# Helix-Mediated Recognition of a Streptomyces CSD Domain by an 89-Residue Minibinder

## The starting interface

The target is a CSD domain-containing protein from Streptomyces, a member of the cold-shock domain family, which is best known for binding nucleic acids. No binding was measured here: every structure and every outcome below is computed by a structure prediction model.

Target sequence: MSTGKIEEFNQAQGTGRIKDDDGPKRHFSRDDVSSPAERANLRQGDKVEFQVDVQDGHAAEVRKAR

Starting binder sequence: SVSEKKINELHEAAESLLEEMEAKGFSPLKVKKARRIFDDKIFALMDEEVSPEEKREMAREIMRDPLLQEVYAELPAHVEAFVELILQN

The predicted pose of the binder on its target:
């Protein structure tokens, strides 16, 4: 389980980028967010939890931290 | 220039292709991986001015990706439409 902050989020497409607290930037796509309700609530600047897919470096299962 | 309109066209072409993948019976995992690939190409086009040679390399990456080769076998016109949008000025 990794944490970071959303740097960019395209609400219409559900795609964005996270600055991983460990340093790298992680992309995520619509199906990488944990649920449609969570996708509707994500915003630039939000703290998030996620899993890193080691094959492509994408964030998966993205959700607001807390 | 790489305009908001072109970015929207790329997203629309990707979404159409992903919907057709679902209709053809591609697994949810394959659809998810393809969406990531398309979104990464769109991000690259948004971030900076991309040269014609860089656009050609993006197209080659798509055409040699094993998943997208499977998609191309089933949906050649859709893959070609997305690639054409990448190559356009």
């Amino acid at each position: 389980m990794s944490t970071g902050k959303i740097e960019e989020f395209n609400q219409a497409q559900g795609t964005g980028r996270i600055k991983d607290d460990d340093g790298p930037k992680r992309h995520f796509s619509r199906d990488d967010v944990s649920s449609p309700a969570e996708r509707a609530n994500l915003r630039q600047g939000d703290k998030v939890e996620f899993q890193v897919d080691v094959q492509d470096g994408h964030a998966a299962e993205v959700r607001k931290a807390r | 220039s790489v305009s908001e309109k072109k970015i929207n066209e790329l997203h629309e072409a990707a979404e159409s292709l992903l919907e057709e993948m679902e209709a053809k019976g591609f697994s949810p995992l394959k659809v998810k991986k393809a969406r990531r690939i398309f979104d990464d190409k769109i991000f690259a086009l948004m971030d900076e001015e991309v040269s014609p040679e860089e656009k050609r390399e993006m197209a080659r990456e798509i055409m040699r990706d094993p998943l997208l080769q499977e998609v191309y076998a089933e949906l050649p016109a859709h893959v070609e439409a997305f690639v054409e949008l990448i190559l356009q000025n």

The starting binder is a small helical protein that meets the target mainly through helix 2, with support from helix 1. On helix 2, K32 packs against the target's D31, and K33 forms a salt bridge with D53. R35 pairs with D31 and packs on S29 and R30, although its charge is the same as that of nearby R30. R36 reaches three target acids, D32, D53 and D56, and also packs on D56 and H58.

Further along the helix, D39 hydrogen-bonds to S29, and D40 hydrogen-bonds to H27 and H58. F43 packs against T15, G16, R17 and H27, and D47 pairs with R17. Helix 1 contributes H11, which packs on Q13, and E15, which forms a salt bridge with R30. The binder therefore sets basic residues against an acidic patch of the target, and acidic residues against its basic and histidine-bearing surface.

In each trial, mutations are made to the reference, the best design so far. The reference changes only when a variant is predicted to do better.

## Helix 1 and the two ends of the helix 2 contact

Trial 1 makes K32R/D40Q on helix 2. In the reference, K32 packs on the target's D31, while D40 hydrogen-bonds to H27 and H58 and packs on H58. Carrying K32R/D40Q, the binder is predicted to attach to the target less firmly, so the starting design remains the reference. R32 makes only slight contact with D31 and D32, and Q40 packs on H27 without the former hydrogen bonds. Replacing an acid with a neutral amide beside two histidines may contribute, but the two mutations are not separated.

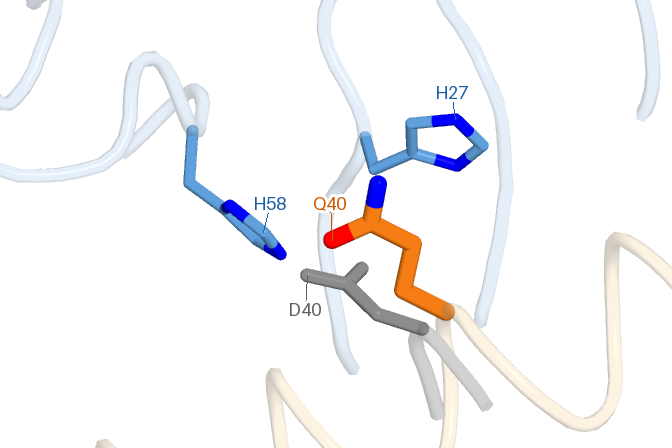
Close-up of D40Q with target residues H27 and H58; the old side chain is gray, the new one orange and the target blue. Dashes in these pictures mark polar contacts in a single prediction; only those that persist from model to model count as bonds in the text.

Trial 2 makes H11F/D47E, one mutation on each contacting helix. H11 packs on the target's Q13, and D47 forms a salt bridge with R17. H11F/D47E on the binder: predicted binding up against the reference. The variant becomes the new reference. F11 still packs on Q13, while E47 pairs with both R17 and K25 and hydrogen-bonds to H27. Elsewhere, D40 loses its hydrogen bond to H27, and F43 no longer packs on G16 or R17. The longer acidic side chain at 47 plausibly helps by reaching a second basic residue, though the share owed to F11 is unknown.

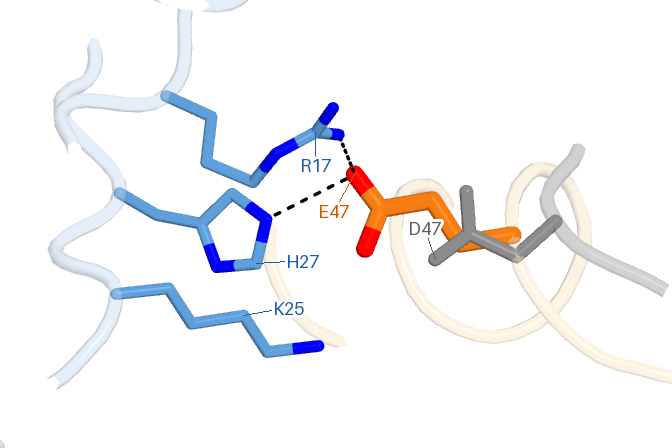
Close-up of D47E with target residues R17, K25 and H27.

## The arginine pair on helix 2

Trial 3 makes R36K. R36 holds salt bridges with the target's D32, D53 and D56, and packs on H58. Seemingly, the R36K variant's predicted affinity for the target is much lower than that of the reference, which is kept. The model gives no trustworthy placement for this variant, so its contacts cannot be read. Lysine keeps the positive charge but is smaller and lacks arginine's broad charged group, which may suit a cluster of three acids less well.

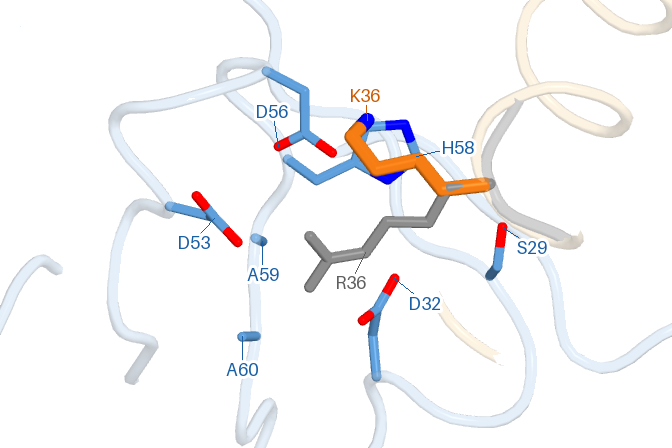
Close-up of R36K, with the variant laid onto the earlier design's pose, and target residues S29, D32, D53, D56, H58, A59 and A60.

Trial 4 makes R35F. R35 forms a salt bridge with the target's D31 and packs on S29 and R30, despite sharing R30's charge. Carrying R35F, the binder is predicted to attach to the target far less firmly, and the reference stands. No reliable arrangement of the complex emerges. Phenylalanine cannot supply the positive charge that pairs with D31, which is a likely part of the loss.

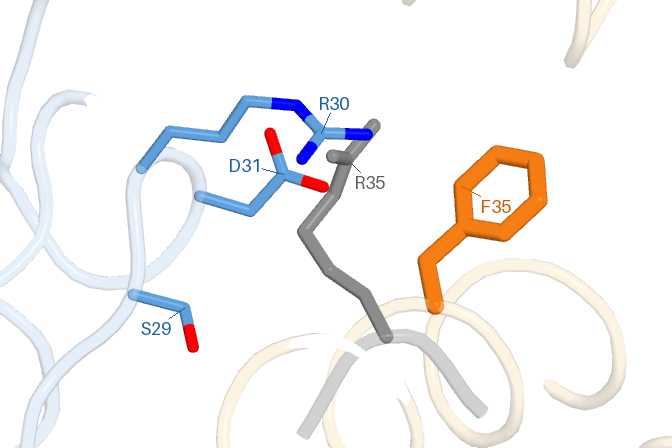
Close-up of R35F with target residues S29, R30 and D31.

Trial 5 makes R35W/E47R. R35 has the contacts just described, and E47 pairs with the target's R17 and K25 and hydrogen-bonds to H27. R35W/E47R on the binder: predicted binding far down against the reference, which is unchanged. The modelled complex is too uncertain to show what either new residue touches. E47R sets a positive charge where the target offers R17 and K25, so repulsion is a reasonable suspicion, but R35W may be just as costly.

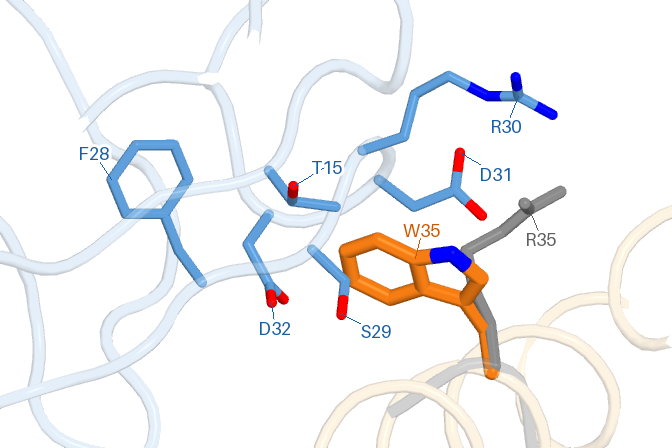
Close-up of R35W, with the variant laid onto the earlier design's pose, and target residues T15, F28, S29, R30, D31 and D32.

Trial 6 makes F11N/R36H. F11 packs on the target's Q13, while R36 pairs with D32, D53 and D56 and packs on H58. Seemingly, the F11N/R36H variant's predicted affinity is much lower than that of the reference, which carries on. Again the prediction commits to no binding arrangement. Histidine is shorter than arginine and often uncharged, so it is a weaker match for three acids; what F11N adds to the loss cannot be told.

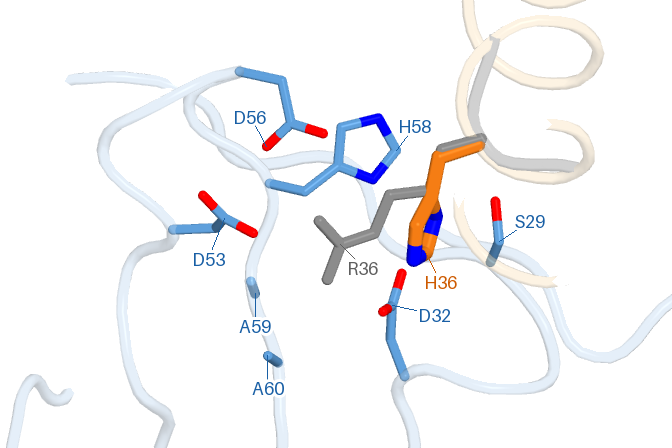
Close-up of R36H, with the variant laid onto the earlier design's pose, and target residues S29, D32, D53, D56, H58, A59 and A60.

## Position 11 and its partners on helix 2

Trial 7 makes F11Y. F11 packs on the target's Q13. Carrying F11Y, the binder is predicted to attach to the target more firmly, and Y11 enters the reference alongside E47. Y11 keeps the packing on Q13 and adds a hydrogen bond to T15, while E47 now also packs on R17. This mutation stands alone, so the gain belongs to it: tyrosine probably helps by keeping the aromatic ring and adding a polar hydroxyl group.

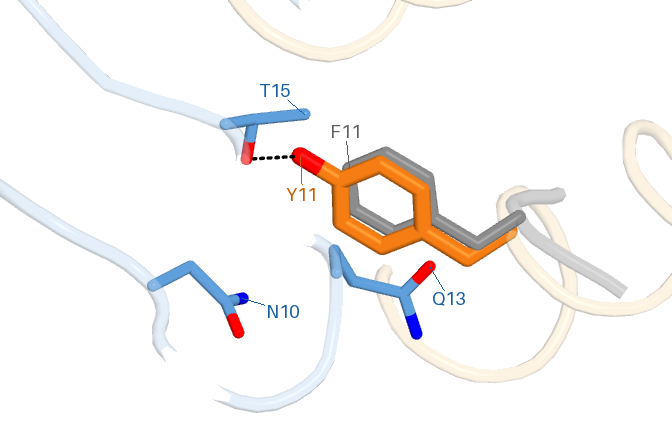
Close-up of F11Y with target residues N10, Q13 and T15.

Trial 8 makes R36E/E47I. In the reference, R36 pairs with the target's D32, D53 and D56 and packs on D53, D56 and H58. E47 pairs with R17 and K25, packs on R17 and hydrogen-bonds to H27. R36E/E47I on the binder: predicted binding far down against the reference, which is retained. The model finds no dependable pose. R36E would place a negative charge among target acids, and E47I removes one from beside target bases. Both changes run against the local charge, but their effects are not separated.

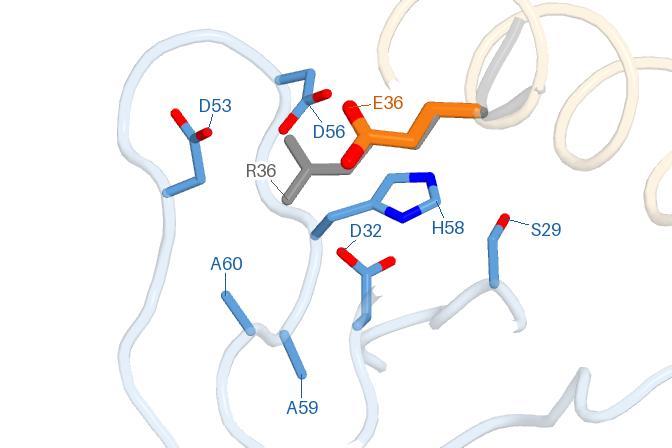
Close-up of R36E, with the variant laid onto the earlier design's pose, and target residues S29, D32, D53, D56, H58, A59 and A60.

Trial 9 makes Y11F/D39L. Y11 packs on the target's Q13 and hydrogen-bonds to T15, and D39 hydrogen-bonds to S29. Seemingly, the Y11F/D39L variant's predicted affinity is much lower than that of the reference, which stays in place. How the variant would sit is left unresolved. Neither new side chain can form the hydrogen bond of the one it replaces, a plausible cost, though the pair does not show which loss matters more.

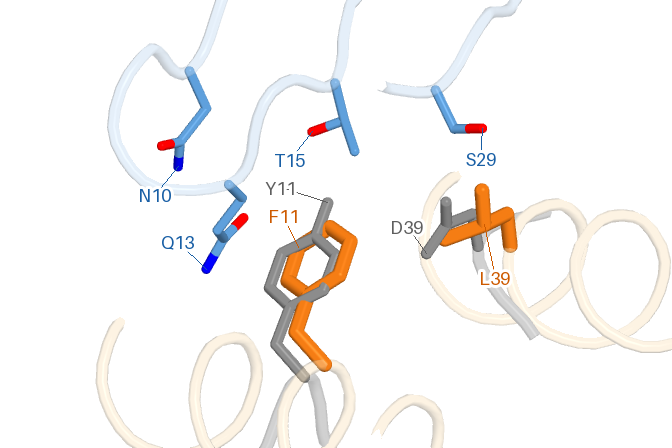
Close-up of Y11F/D39L with target residues N10, Q13, T15 and S29.

## The middle of helix 2

Trial 10 makes K32H/F43Y. K32 packs on the target's D31, and F43 packs on T15 and H27. Carrying K32H/F43Y, the binder is predicted to attach to the target far less firmly, and the reference is not replaced. Yet H32 still packs on D31 and gains a hydrogen bond to D32. Y43 packs on T15, G16 and H27, and hydrogen-bonds to the side chain of T15 and to the backbone of T15 and G16. E47 loses its packing on R17 and its hydrogen bond to H27. These losses seem small beside the gains, so the contacts do not explain the size of the drop.

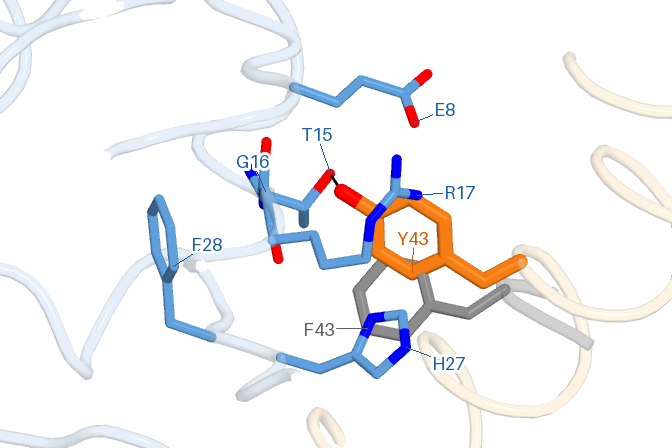
Close-up of F43Y with target residues E8, T15, G16, R17, H27 and F28.

Trial 11 makes D40F. D40 hydrogen-bonds to the target's H58 and packs on it. D40F on the binder: predicted binding far down against the reference, which holds. F40 packs on H27 instead. K32 gains a salt bridge with D32, D39 packs on T15 and F43 packs on E8, while E47 loses its packing on R17 and its hydrogen bond to H27. The likely cost is the exchange of a small acid for a bulky, nonpolar ring that cannot replace the hydrogen bond to H58.

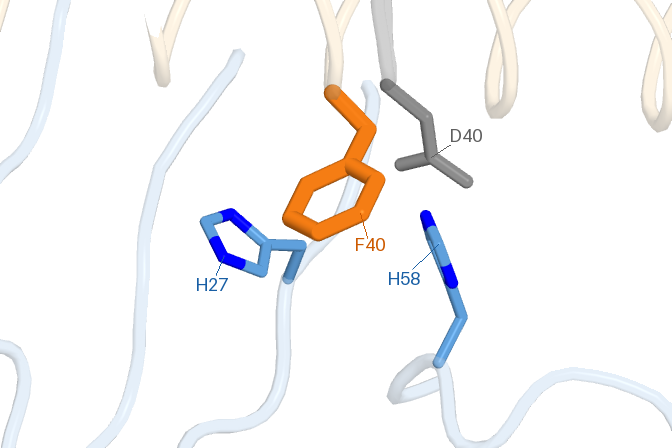
Close-up of D40F with target residues H27 and H58.

## Helix 1 and helix 5

Trial 12 makes Y11F/H78F. Y11 packs on the target's Q13 and hydrogen-bonds to T15; H78, on helix 5, has no steady contact with the target. Seemingly, the Y11F/H78F variant's predicted affinity is much lower than that of the reference, which is unaltered. F11 keeps the packing on Q13 but not the hydrogen bond, E47 no longer packs on R17, and F78 still touches nothing steadily. The missing hydroxyl group at 11 probably contributes, though an indirect effect of H78F is not excluded.

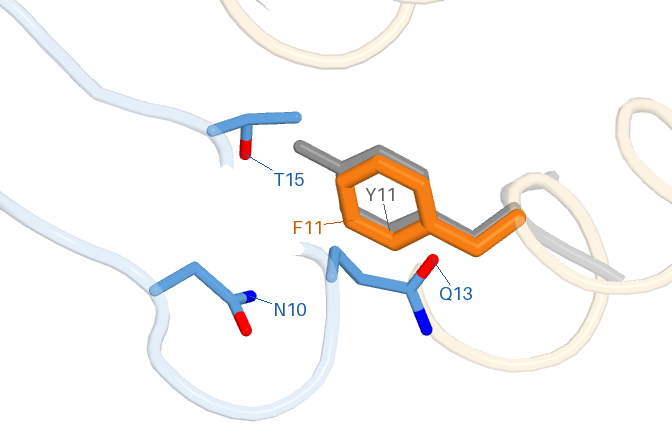
Close-up of Y11F with target residues N10, Q13 and T15.

Trial 13 makes E15Q. E15 forms a salt bridge with the target's R30. Carrying E15Q, the binder is predicted to attach to the target with about equal firmness; the reference keeps E15. Q15 has no steady contact with the target. Glutamine is close to glutamate in size but uncharged, so this salt bridge seems to add little to the predicted binding.

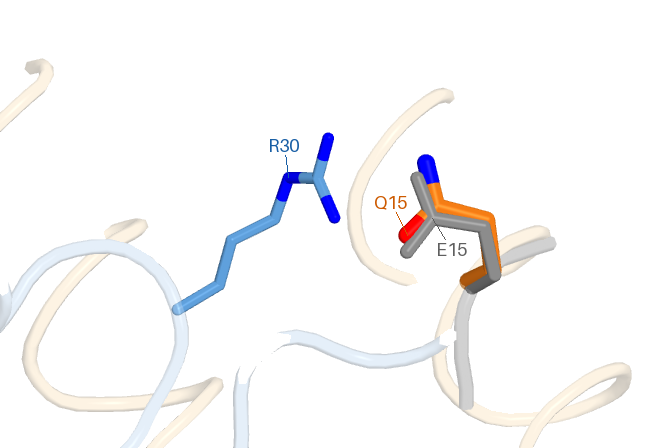
Close-up of E15Q with target residue R30.

Trial 14 makes Y11F/E15M. Y11 packs on the target's Q13 and hydrogen-bonds to T15, and E15 pairs with R30. Y11F/E15M on the binder: predicted binding far down against the reference, which remains. The complex is not placed with any confidence. Losing the tyrosine hydroxyl group may matter, but methionine at 15 is also nonpolar, unlike glutamine, and the two effects cannot be divided.

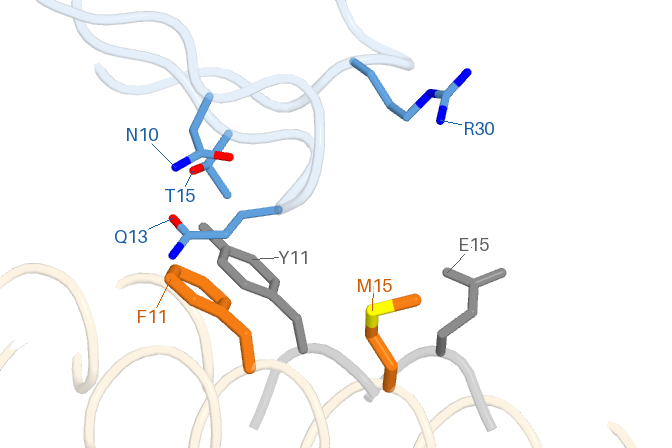
Close-up of Y11F/E15M with target residues N10, Q13, T15 and R30.

## Positions 40 and 47 on helix 2

Trial 15 makes A23E/D40K. A23, on helix 1, has no steady contact with the target, while D40 hydrogen-bonds to H58 and packs on it. Seemingly, the A23E/D40K variant's predicted affinity is much lower than that of the reference, which persists. E23 also lacks steady contact, and K40 packs on H27. K32 gains a salt bridge with D32, D39 packs on T15 and F43 packs on E8. In exchange, Y11 loses its hydrogen bond to T15, R36 its packing on D53 and E47 its packing on R17. Reversing the charge at 40 is a likely contributor, with any part played by A23E unresolved.

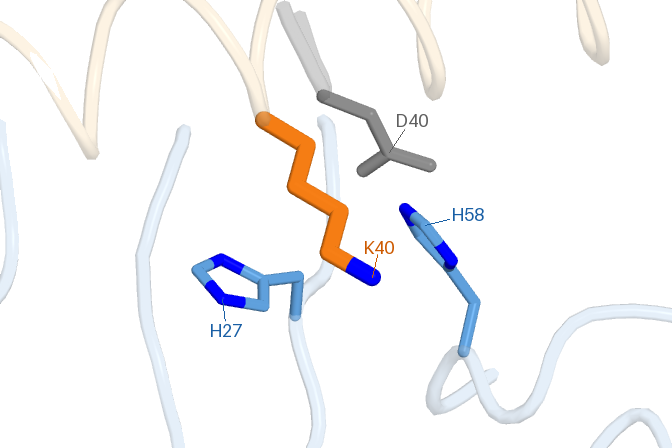
Close-up of D40K with target residues H27 and H58.

Trial 16 makes Y11N/E47Q. Y11 packs on the target's Q13 and hydrogen-bonds to T15; E47 pairs with R17 and K25, packs on R17 and hydrogen-bonds to H27. Carrying Y11N/E47Q, the binder is predicted to attach to the target far less firmly, leaving the reference as it was. N11 hydrogen-bonds to Q13, but Q47 only grazes E8. D39 gains packing on T15 and S29, and F43 on G16, while R36 stops packing on D53. Q47 lacks the charge to pair with R17 and K25, and N11 lacks an aromatic ring; either could weigh on the result.

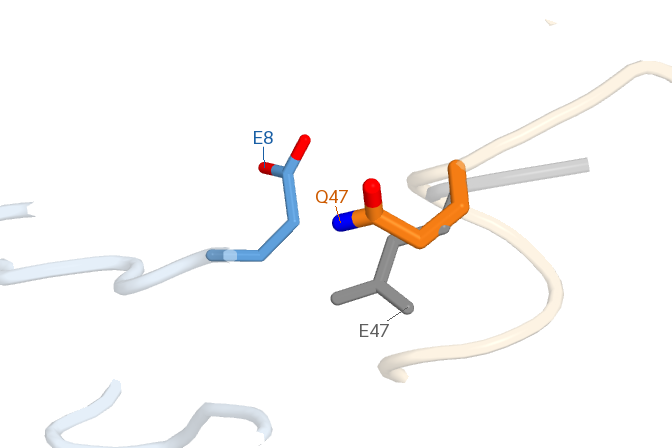
Close-up of E47Q, with the old binder laid onto the new pose, and target residue E8.

Trial 17 makes E47D. E47 has the same contacts with the target's R17, K25 and H27. E47D on the binder: predicted binding far down against the reference, which continues. D47 keeps only the salt bridge with R17. Y11 packs on T15 but loses its hydrogen bond there, while D39 gains a hydrogen bond to T15 and D40 one to H27. Since the charge is unchanged, the shorter side chain is the likely reason that K25 and H27 are no longer reached.

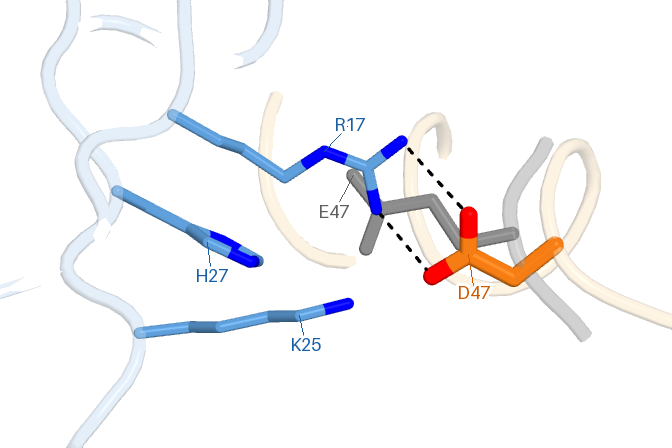
Close-up of E47D with target residues R17, K25 and H27.

Trial 18 makes D40P. D40 hydrogen-bonds to the target's H58 and packs on it. Seemingly, the D40P variant's predicted affinity is much lower than that of the reference. The model offers no believable pose. Proline tends to disrupt a helix when placed within it, and it also lacks the acid that meets H58.

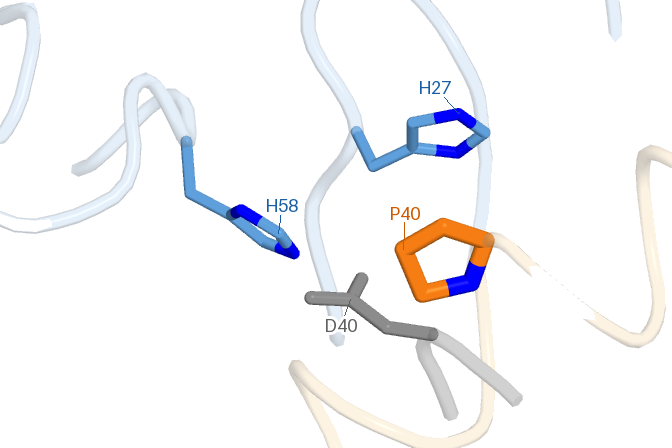
Close-up of D40P with target residues H27 and H58.

## The final design

The best design overall is the reference reached in trial 7, which differs from the start by H11Y and D47E. Its predicted binding is far stronger than that of the starting design, and its interface is modelled with confidence. K33 now hydrogen-bonds to the target's Q55 instead of pairing with D53.

Final binder sequence: SVSEKKINELYEAAESLLEEMEAKGFSPLKVKKARRIFDDKIFALMEEEVSPEEKREMAREIMRDPLLQEVYAELPAHVEAFVELILQN

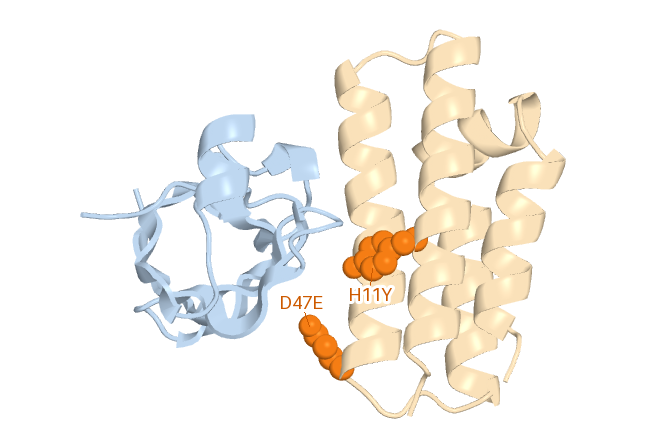
The whole final complex, with the target in pale blue, the binder in pale orange and the side chains that differ from the start as orange spheres.

## What this target wants from a binder

The predictions favor a helix that matches the target's charges along its length. At position 36, facing D32, D53 and D56, they favor arginine; lysine alone is much worse, and histidine and glutamate also fail, though each in company with another mutation. At 35, beside D31, arginine is again preferred, and large aromatic residues are best avoided.

Position 47 wants an acid long enough to reach both R17 and K25. Glutamate does so, and shortening it to aspartate is costly by itself. Position 40, near H27 and H58, favors aspartate: phenylalanine and proline are each much worse alone, while glutamine and lysine do poorly in pairs.

At position 11, tyrosine is favored, with its ring against Q13 and its hydroxyl group available to T15. The direct step from phenylalanine supports this, and the paired reversals agree. Position 15 is more tolerant, since glutamine does about as well as glutamate, while methionine remains unclear.

The evidence is thinner at 32, 39 and 43, which were changed only alongside other positions; keeping lysine, aspartate and phenylalanine there is the cautious choice. Trial 10 adds a general caution: extra hydrogen bonds in a model do not guarantee stronger predicted binding.